The target is a type II toxin-antitoxin system RelE/ParE family toxin from Actinomycetes.

Target sequence: MSDQSYRIEVSGSAMRALSRLPEKMADAVLRFLDGPLTENPMRVTKPLGAELDSMRSGYVGIAYRVLVRIDEDKRVVQVMRIAHRADAYRPF

Starting nanobody, numbered sequentially along the chain: EVQLVESGGGLVQAGGFLRLSCELRGSALSGNAMAWFRQAPGKEREFVAGMISSNLVFEFVKGRFTISRDNAKSTVYLQMSSLKPEDTAIYFCARSNTLYINRNGAGYAYWGRGTQVTVSS

The predicted pose of the binder on its target:
């Protein structure tokens, strides 16, 4: 039977960050969000620890990270942060 | 000719809910970005929600407004809950020529005439 995709909900702060990226990088992030992340978010993200232990990180290229919370029961992924790896893991 | 027709607005008491509809005529919804904006009297137009696909959504009224679509009806919806008087505004539907969602209203080729939402205290 077919798998159901996850609904990807982008927070306001993540949307603002996305709008500031170079066009090619913004496009790469959007393709990740609308493809691999919707298809299997657990497989394409890694769990985080410490202050970020409720979240997971996805990689877009070498330099960028997408921090998410995943609700398996509702099949919803909340995109909380899109940032350069140098800044991505700061506390909320 | 591409047209966007909003409906579902009205007067509602605070704490209530409404579902706005935006019917796209003259084209399929396809992959183009769709968005809802609102404008209250004396204020600038502001982004409310958008979607690039059935699964990728951008929602700015945290936890209260949900965007969705029905491709068979060529219609995009805005489900509004826990409405507050500050949600009072004209709500506009917009369609982009691209896959990008833009908060400032740039890049949307088509706009509806809007539907009034009034929330009384």
């Amino acid at each position: 039977m077919s798998d159901q995709s996850y609904r990807i909900e982008v927070s306001g702060s993540a949307m603002r960050a996305l709008s500031r990226l170079p066009e090619k990088m913004a496009d790469a992030v959007l393709r990740f969000l609308d493809g691999p992340l919707t298809e299997n978010p657990m497989r394409v993200t890694k769990p985080l620890g410490a202050e970020l232990d409720s979240m997971r990180s996805g990689y877009v290229g070498i330099a960028y990270r997408v921090l998410v919370r995943i609700d398996e029961d509702k099949r919803v992924v909340q995109v909380m942060r899109i940032a350069h790896r140098a800044d991505a893991y700061r506390p909320f | 000719e591409v047209q966007l027709v909003e409906s579902g607005g009205g007067l509602v008491q605070a704490g209530g809910f409404l579902r706005l509809s935006c019917e796209l005529r003259g084209s399929a919804l396809s992959g183009n970005a769709m968005a809802w904006f609102r404008q209250a009297p004396g204020k600038e137009r502001e982004f409310v929600a958008g979607m690039i696909s059935s699964n990728l959504v951008f929602e700015f009224v945290k936890g209260r407004f949900t965007i969705s679509r029905d491709n068979a009806k060529s219609t995009v919806y805005l489900q509004m809950s826990s409405l507050k008087p500050e949600d009072t505004a004209i709500y506009f539907c917009a369609r982009s020529n691209t896959l990008y969602i833009n908060r400032n209203g740039a890049g949307y080729a088509y706009w509806g005439r809007g539907t009034q939402v009034t929330v009384s205290s």

All structures and binding outcomes here are predictions drawn from computed models of the interface, not measurements.

## Step 1: E59Q

Does the E59Q variant bind the target more tightly than the parent, here the starting nanobody?

Prediction: No, less tightly. In the binder's CDR2, Glu59 forms a salt bridge with target Arg7 while lying near the like-charged Glu9. Neutral glutamine removes that repulsion and gains a backbone hydrogen bond with target Val10, but gives up the bridge. Binder Phe60 also loses contact with target Gly12 and Met15. The losses appear to outweigh the gains.

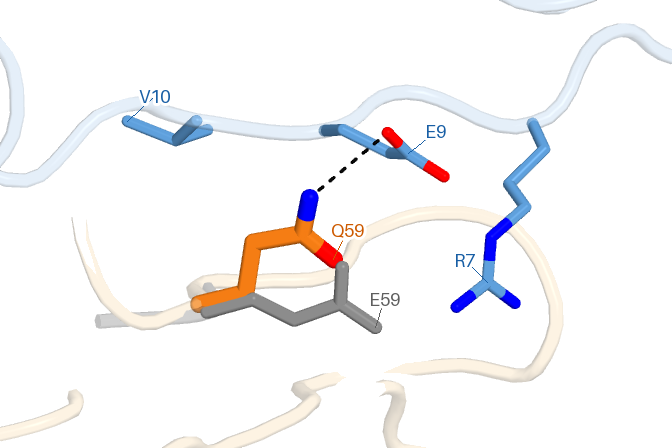
E59Q beside target Arg7, Glu9 and Val10, with the old side chain gray, the new one orange and the target's residues blue. Only one of the repeated predictions is pictured each time, with dashes for its possible hydrogen bonds; the description keeps to bonds found in a majority of the models.

## Step 2: L56A/V57Y/R103M

Would L56A/V57Y/R103M compromise the binder's hold on the target?

Prediction: Yes, severely, leaving no reliable bound structure. In the parent's CDR2, Leu56 rests against target Ile8, Leu33 and Asp34, while Val57 pairs its backbone with the target strand at Ile8 and Val10. CDR3's Arg103 contacts target Met15. Shrinking the leucine and enlarging its neighbor could upset the strand pairing, though no single mutation can be blamed.

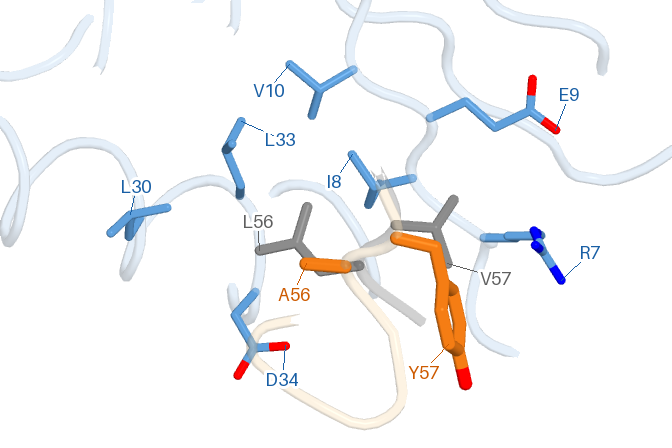
L56A and V57Y near target Arg7 to Val10, Leu30, Leu33 and Asp34.

## Step 3: L56K/N102I/R103K

Would you expect L56K/N102I/R103K to help the binder engage the target?

Prediction: No, it should hinder engagement greatly, and the binder finds no dependable placement. In CDR3, Asn102 only grazes target Met15, and lysine preserves the charge of Arg103. The likeliest culprit is Lys56, which brings a charge to the nonpolar patch at target Ile8 and Leu33, but it is not tested alone.

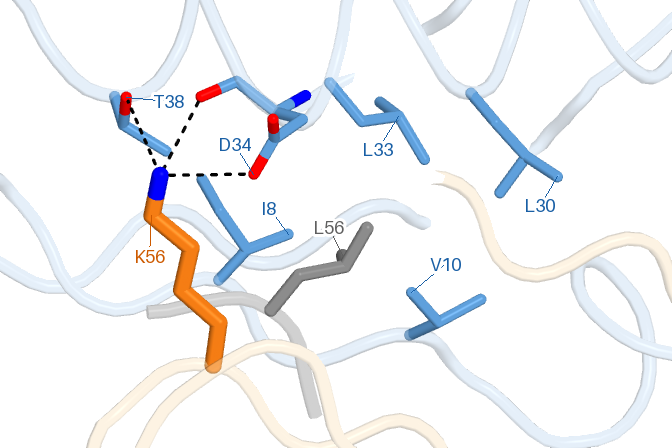
L56K among target Ile8, Val10, Leu30, Leu33 and Asp34.

## Step 4: S54D/I101M/N102S

Is S54D/I101M/N102S likely to make the binder stickier toward the target?

Prediction: Yes, likely stickier. Binder position 54, in CDR2, makes no lasting target contact before or after. In CDR3, Met101 lies against target Met15 as isoleucine did, and Ser102 brushes it as lightly as asparagine did. The contacts do not explain the gain or show which mutation supplies it. All three carry forward into the new parent.

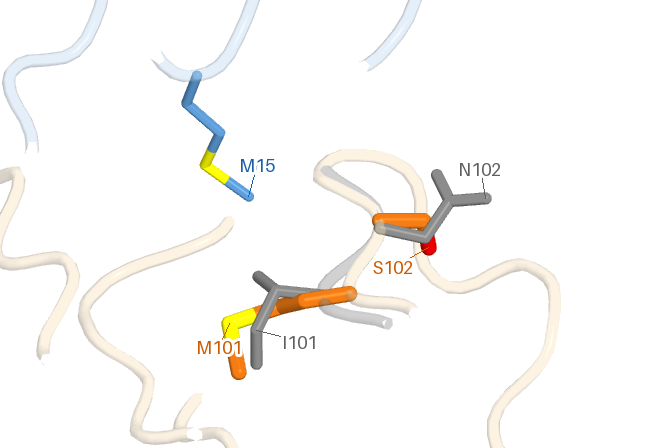
I101M and N102S next to target Met15.

## Step 5: F58Q

Does the F58Q variant bind the target more tightly than the parent?

Prediction: No, far less tightly, with no trustworthy model of the complex. Phe58 in the binder's CDR2 sits against target Val10 and Met15, between the strand and a helix. Polar, flexible glutamine is probably a poor substitute for a flat ring on this greasy surface.

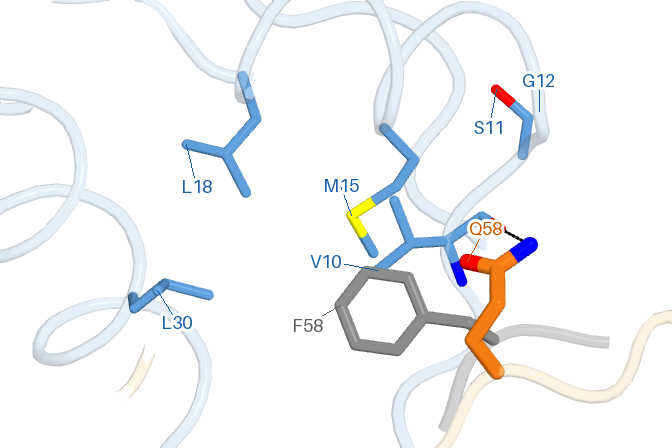
F58Q among target Val10, Gly12, Met15, Leu18 and Leu30.

## Step 6: N55Q/V57W/Y100H

Would N55Q/V57W/Y100H weaken the binder's hold on the target?

Prediction: Yes, probably. In CDR2, Gln55 trades asparagine's contact with target Tyr6 for Ser5 and Thr38, and Trp57 loses valine's contact with target Glu9. In CDR3, His100 reaches target Glu23 and hydrogen bonds to Asp27, whereas tyrosine only skimmed Ser19. The backbone pairing survives, but binder Glu59 loses its salt bridge and Phe60 its packing. Bulky tryptophan may be displacing these neighbors, though the mutations' effects cannot be separated.

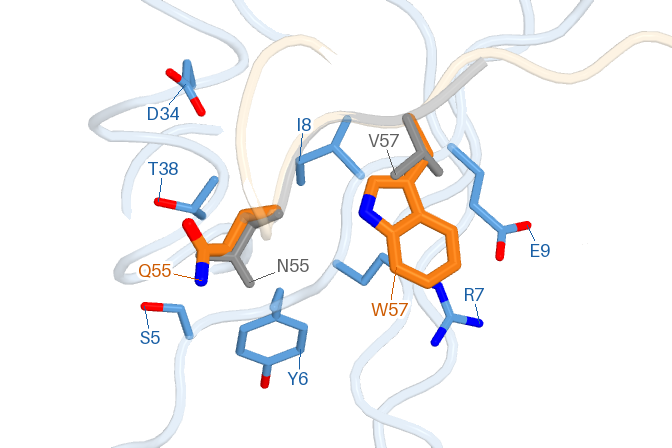
N55Q and V57W along target Ser5 to Glu9, with Asp34 and Thr38.

## Step 7: Y100F

Would you expect Y100F to help the binder engage the target?

Prediction: No, engagement seems about the same. Without its hydroxyl, the CDR3 ring settles against target Leu30 instead of grazing Ser19. Neither the hydroxyl nor the nonpolar contact appears to count for much, and the parent keeps Tyr100.

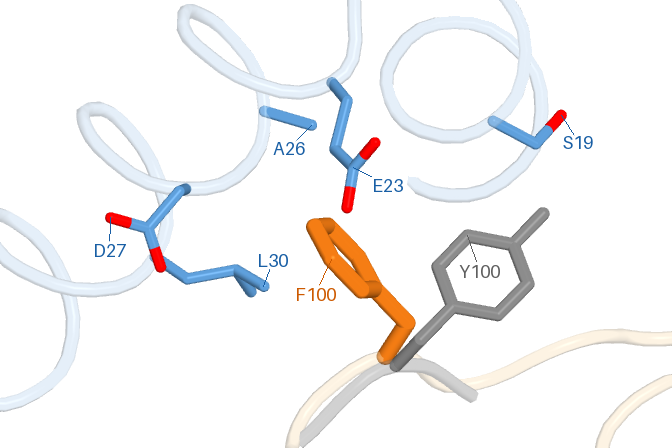
Y100F near target Ser19, Glu23, Ala26, Asp27 and Leu30.

## Step 8: I52L/S53P/S102D

Is I52L/S53P/S102D likely to make the binder stickier toward the target?

Prediction: No, likely much less sticky, and no convincing bound arrangement emerges. In the parent's CDR2, Ile52 touches target Leu30 and Ser53 hydrogen bonds to target Asp34, while CDR3's Ser102 is peripheral. Proline cannot donate a hydrogen bond and constrains the backbone, so it is a plausible cause, although the other two mutations may contribute.

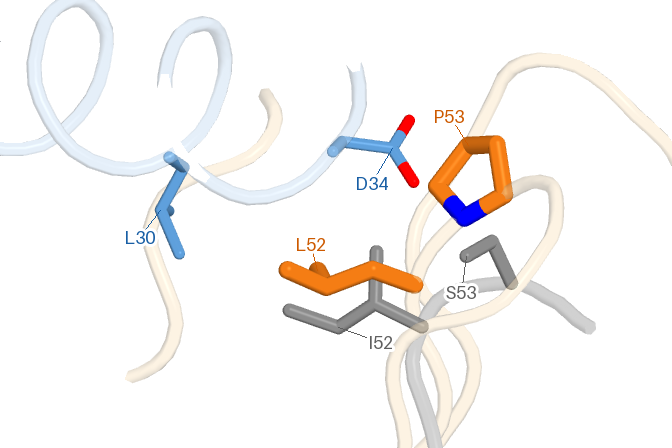
I52L and S53P facing target Leu30 and Asp34.

## Step 9: N55L/F58L/R103E

Does the N55L/F58L/R103E variant bind the target more tightly than the parent?

Prediction: No, far less tightly. Binder Leu55 shifts from target Tyr6 to Ser5 and Thr38, and Leu58 still meets target Val10 and Met15. Glu103 turns a repulsion with target Arg16 into a salt bridge. However, binder Val57 loses its contact with target Glu9 and its backbone bond to Val10. Frayed strand pairing may cost more than the new bridge returns.

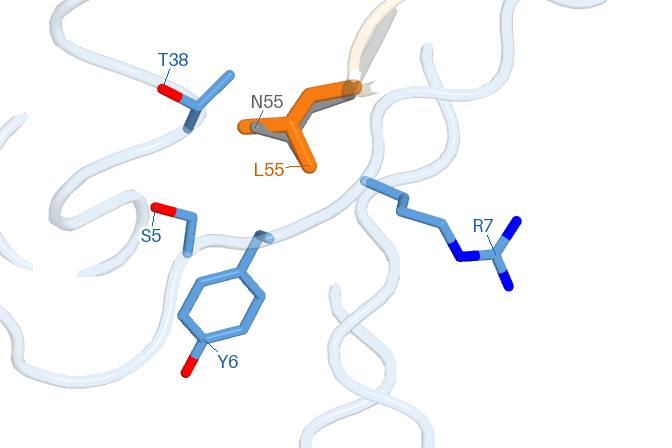
N55L near target Ser5, Tyr6, Arg7 and Thr38.

## Step 10: Y100R

Would Y100R compromise the binder's hold on the target?

Prediction: Unlikely; the hold should tighten. Where tyrosine skimmed target Ser19, arginine reaches toward the helix bearing Glu23, Ala26, Asp27 and Leu30. The contacts are faint in this model, but a positive charge near two acidic side chains is a reasonable explanation. Arg100 joins the parent.

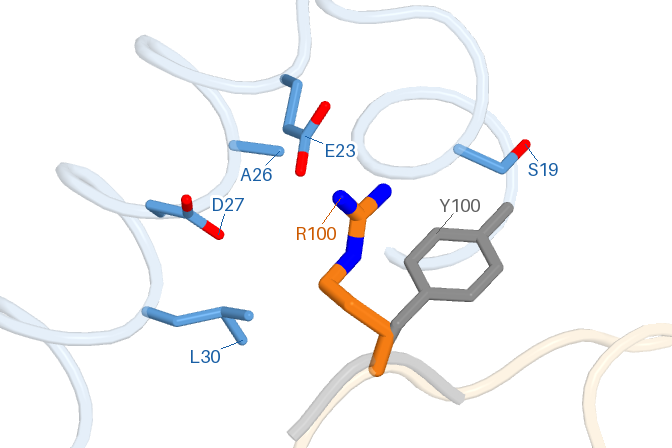
Y100R near target Ser19, Glu23, Ala26, Asp27 and Leu30.

## Step 11: R103E

Would you expect R103E alone to help the binder engage the target?

Prediction: Yes, it should help. Binder Arg103 lies against target Met15 and Arg16, putting two positive charges together. Glutamate gives up that packing but forms a salt bridge with Arg16, which probably accounts for the gain. This also points to the CDR2 mutations as the trouble in step 9. Glu103 is carried forward.

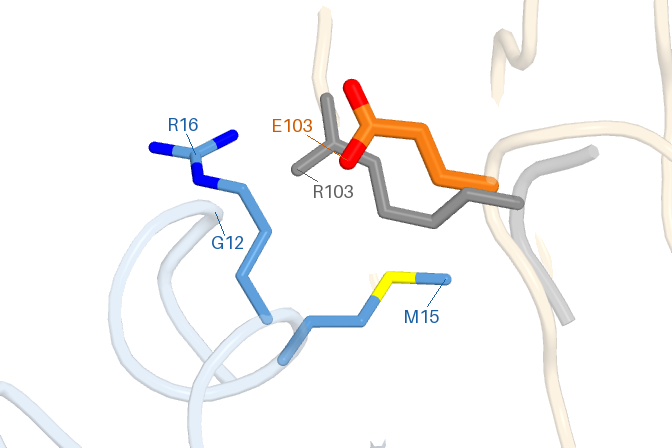
R103E beside target Gly12, Met15 and Arg16.

## Step 12: F58L

Is F58L likely to make the binder stickier toward the target?

Prediction: No, likely much less sticky. Leucine keeps phenylalanine's contacts with target Val10 and Met15 and adds Ser11, yet binder Leu56 loses touch with target Asp34. Arg100, which in models of the current parent bonds to the backbone of target Glu23 and bridges to Asp27, loses both links. The ring may seat the whole binder in a way that hydrophobicity alone cannot.

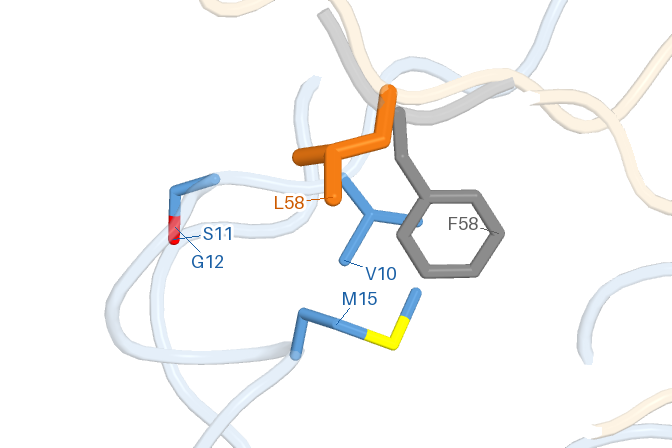
F58L against target Val10, Ser11, Gly12 and Met15.

## Step 13: V57K

Does the V57K variant bind the target more tightly than the parent?

Prediction: No, far less tightly. Lysine keeps the backbone pairing but loses valine's packing on target Arg7 and Glu9. Binder Glu59 and Ile67 both lose their bonds to Arg7, and Arg100 its bond to target Glu23, despite new contacts elsewhere with target Ala26 and Leu30. A long, positive side chain may push Arg7 away from its partners.

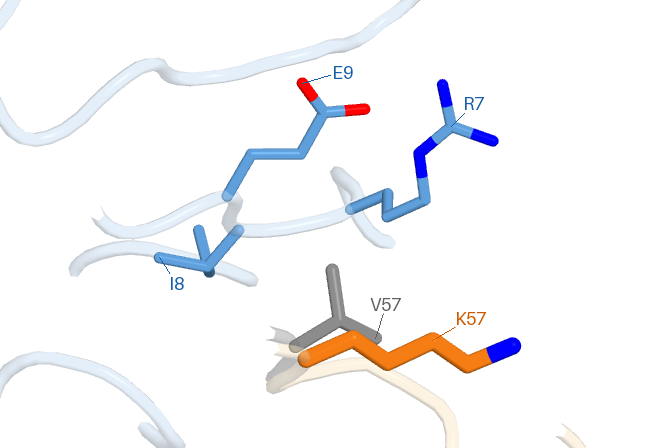
V57K beside target Arg7, Ile8 and Glu9.

## Step 14: F58S

Would F58S loosen the binder's hold on the target?

Prediction: Yes, probably. Serine still touches target Val10 and hydrogen bonds to its backbone, but no longer reaches Met15, and binder Arg100 loses its bridge to target Asp27. The new bond may explain why serine costs less than leucine or glutamine, though none of them matches the ring.

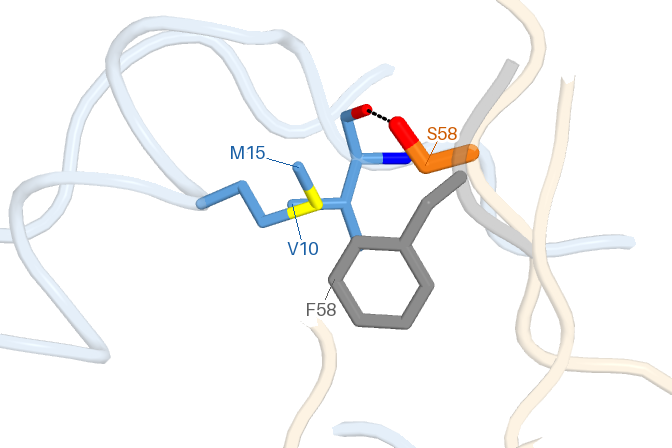
F58S near target Val10 and Met15.

## Step 15: N55W/R100N/E103W

Would you expect N55W/R100N/E103W to help the binder engage the target?

Prediction: No, it should hinder engagement greatly. Binder Trp55 keeps the backbone bond to target Ile8 and spreads over Ser5, Tyr6 and Thr38. Asn100 only grazes target Asp27, and Trp103 lies on target Met15 and Ser19 with no bridge to Arg16. Both CDR3 salt bridges are gone, and the added aromatic surface apparently cannot compensate.

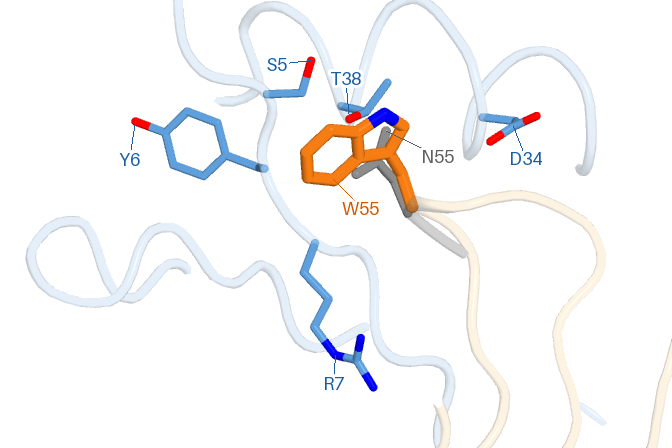
N55W near target Ser5, Tyr6, Arg7, Asp34 and Thr38.

## Step 16: V57Y

Is V57Y likely to make the binder stickier toward the target?

Prediction: No, likely less sticky. Tyrosine retains the backbone pairing and the contact with target Arg7, but loses Glu9, and the backbone of binder Ile67 no longer bonds to Arg7. Compact, strand-favoring valine seems to fit between these two target residues better than larger side chains do.

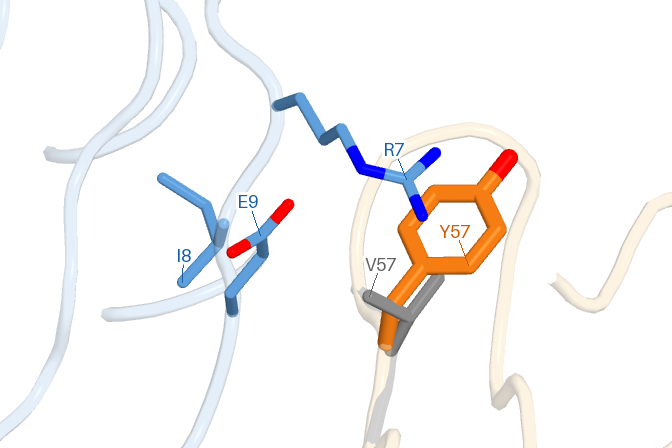
V57Y beside target Arg7, Ile8 and Glu9.

## What the target wants

The best design is the parent from step 11, carrying S54D/Y100R/I101M/N102S/R103E. It is predicted to bind far better than the starting nanobody.

Final sequence: EVQLVESGGGLVQAGGFLRLSCELRGSALSGNAMAWFRQAPGKEREFVAGMISDNLVFEFVKGRFTISRDNAKSTVYLQMSSLKPEDTAIYFCARSNTLRMSENGAGYAYWGRGTQVTVSS

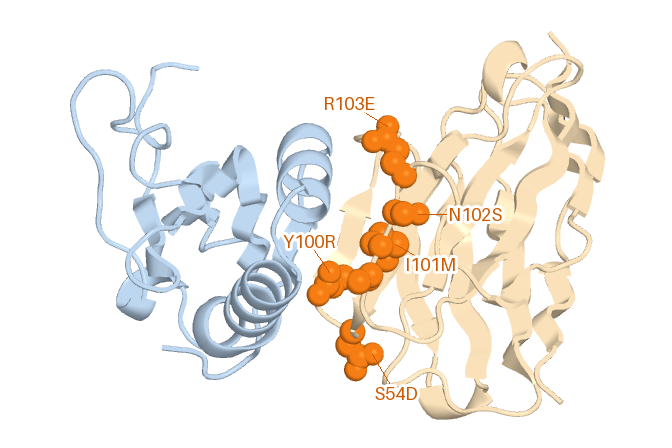
The whole final complex, with the target pale blue, the binder pale orange and the side chains that differ from the start as orange spheres.

The predictions favor an intact CDR2 strand, with binder Asn55 and Val57 pairing their backbones with target Ile8 and Val10. Along it they favor compact valine at 57, phenylalanine at 58 against target Val10 and Met15, and glutamate at 59 for target Arg7. Binder Leu56 covers target Ile8 and Leu33, and Ser53 bonds to Asp34; both look worth keeping, though they change only in combinations. Binder Phe47, Phe60 and Met101 complete the nonpolar cover of target Met15.

In CDR3, the models reward complementary charge: arginine at 100 for target Glu23 and Asp27, and glutamate at 103 for target Arg16. They disfavor bulky or positive side chains at 57, every tested replacement of Phe58, neutralizing Glu59, and trading salt bridges for more surface contact.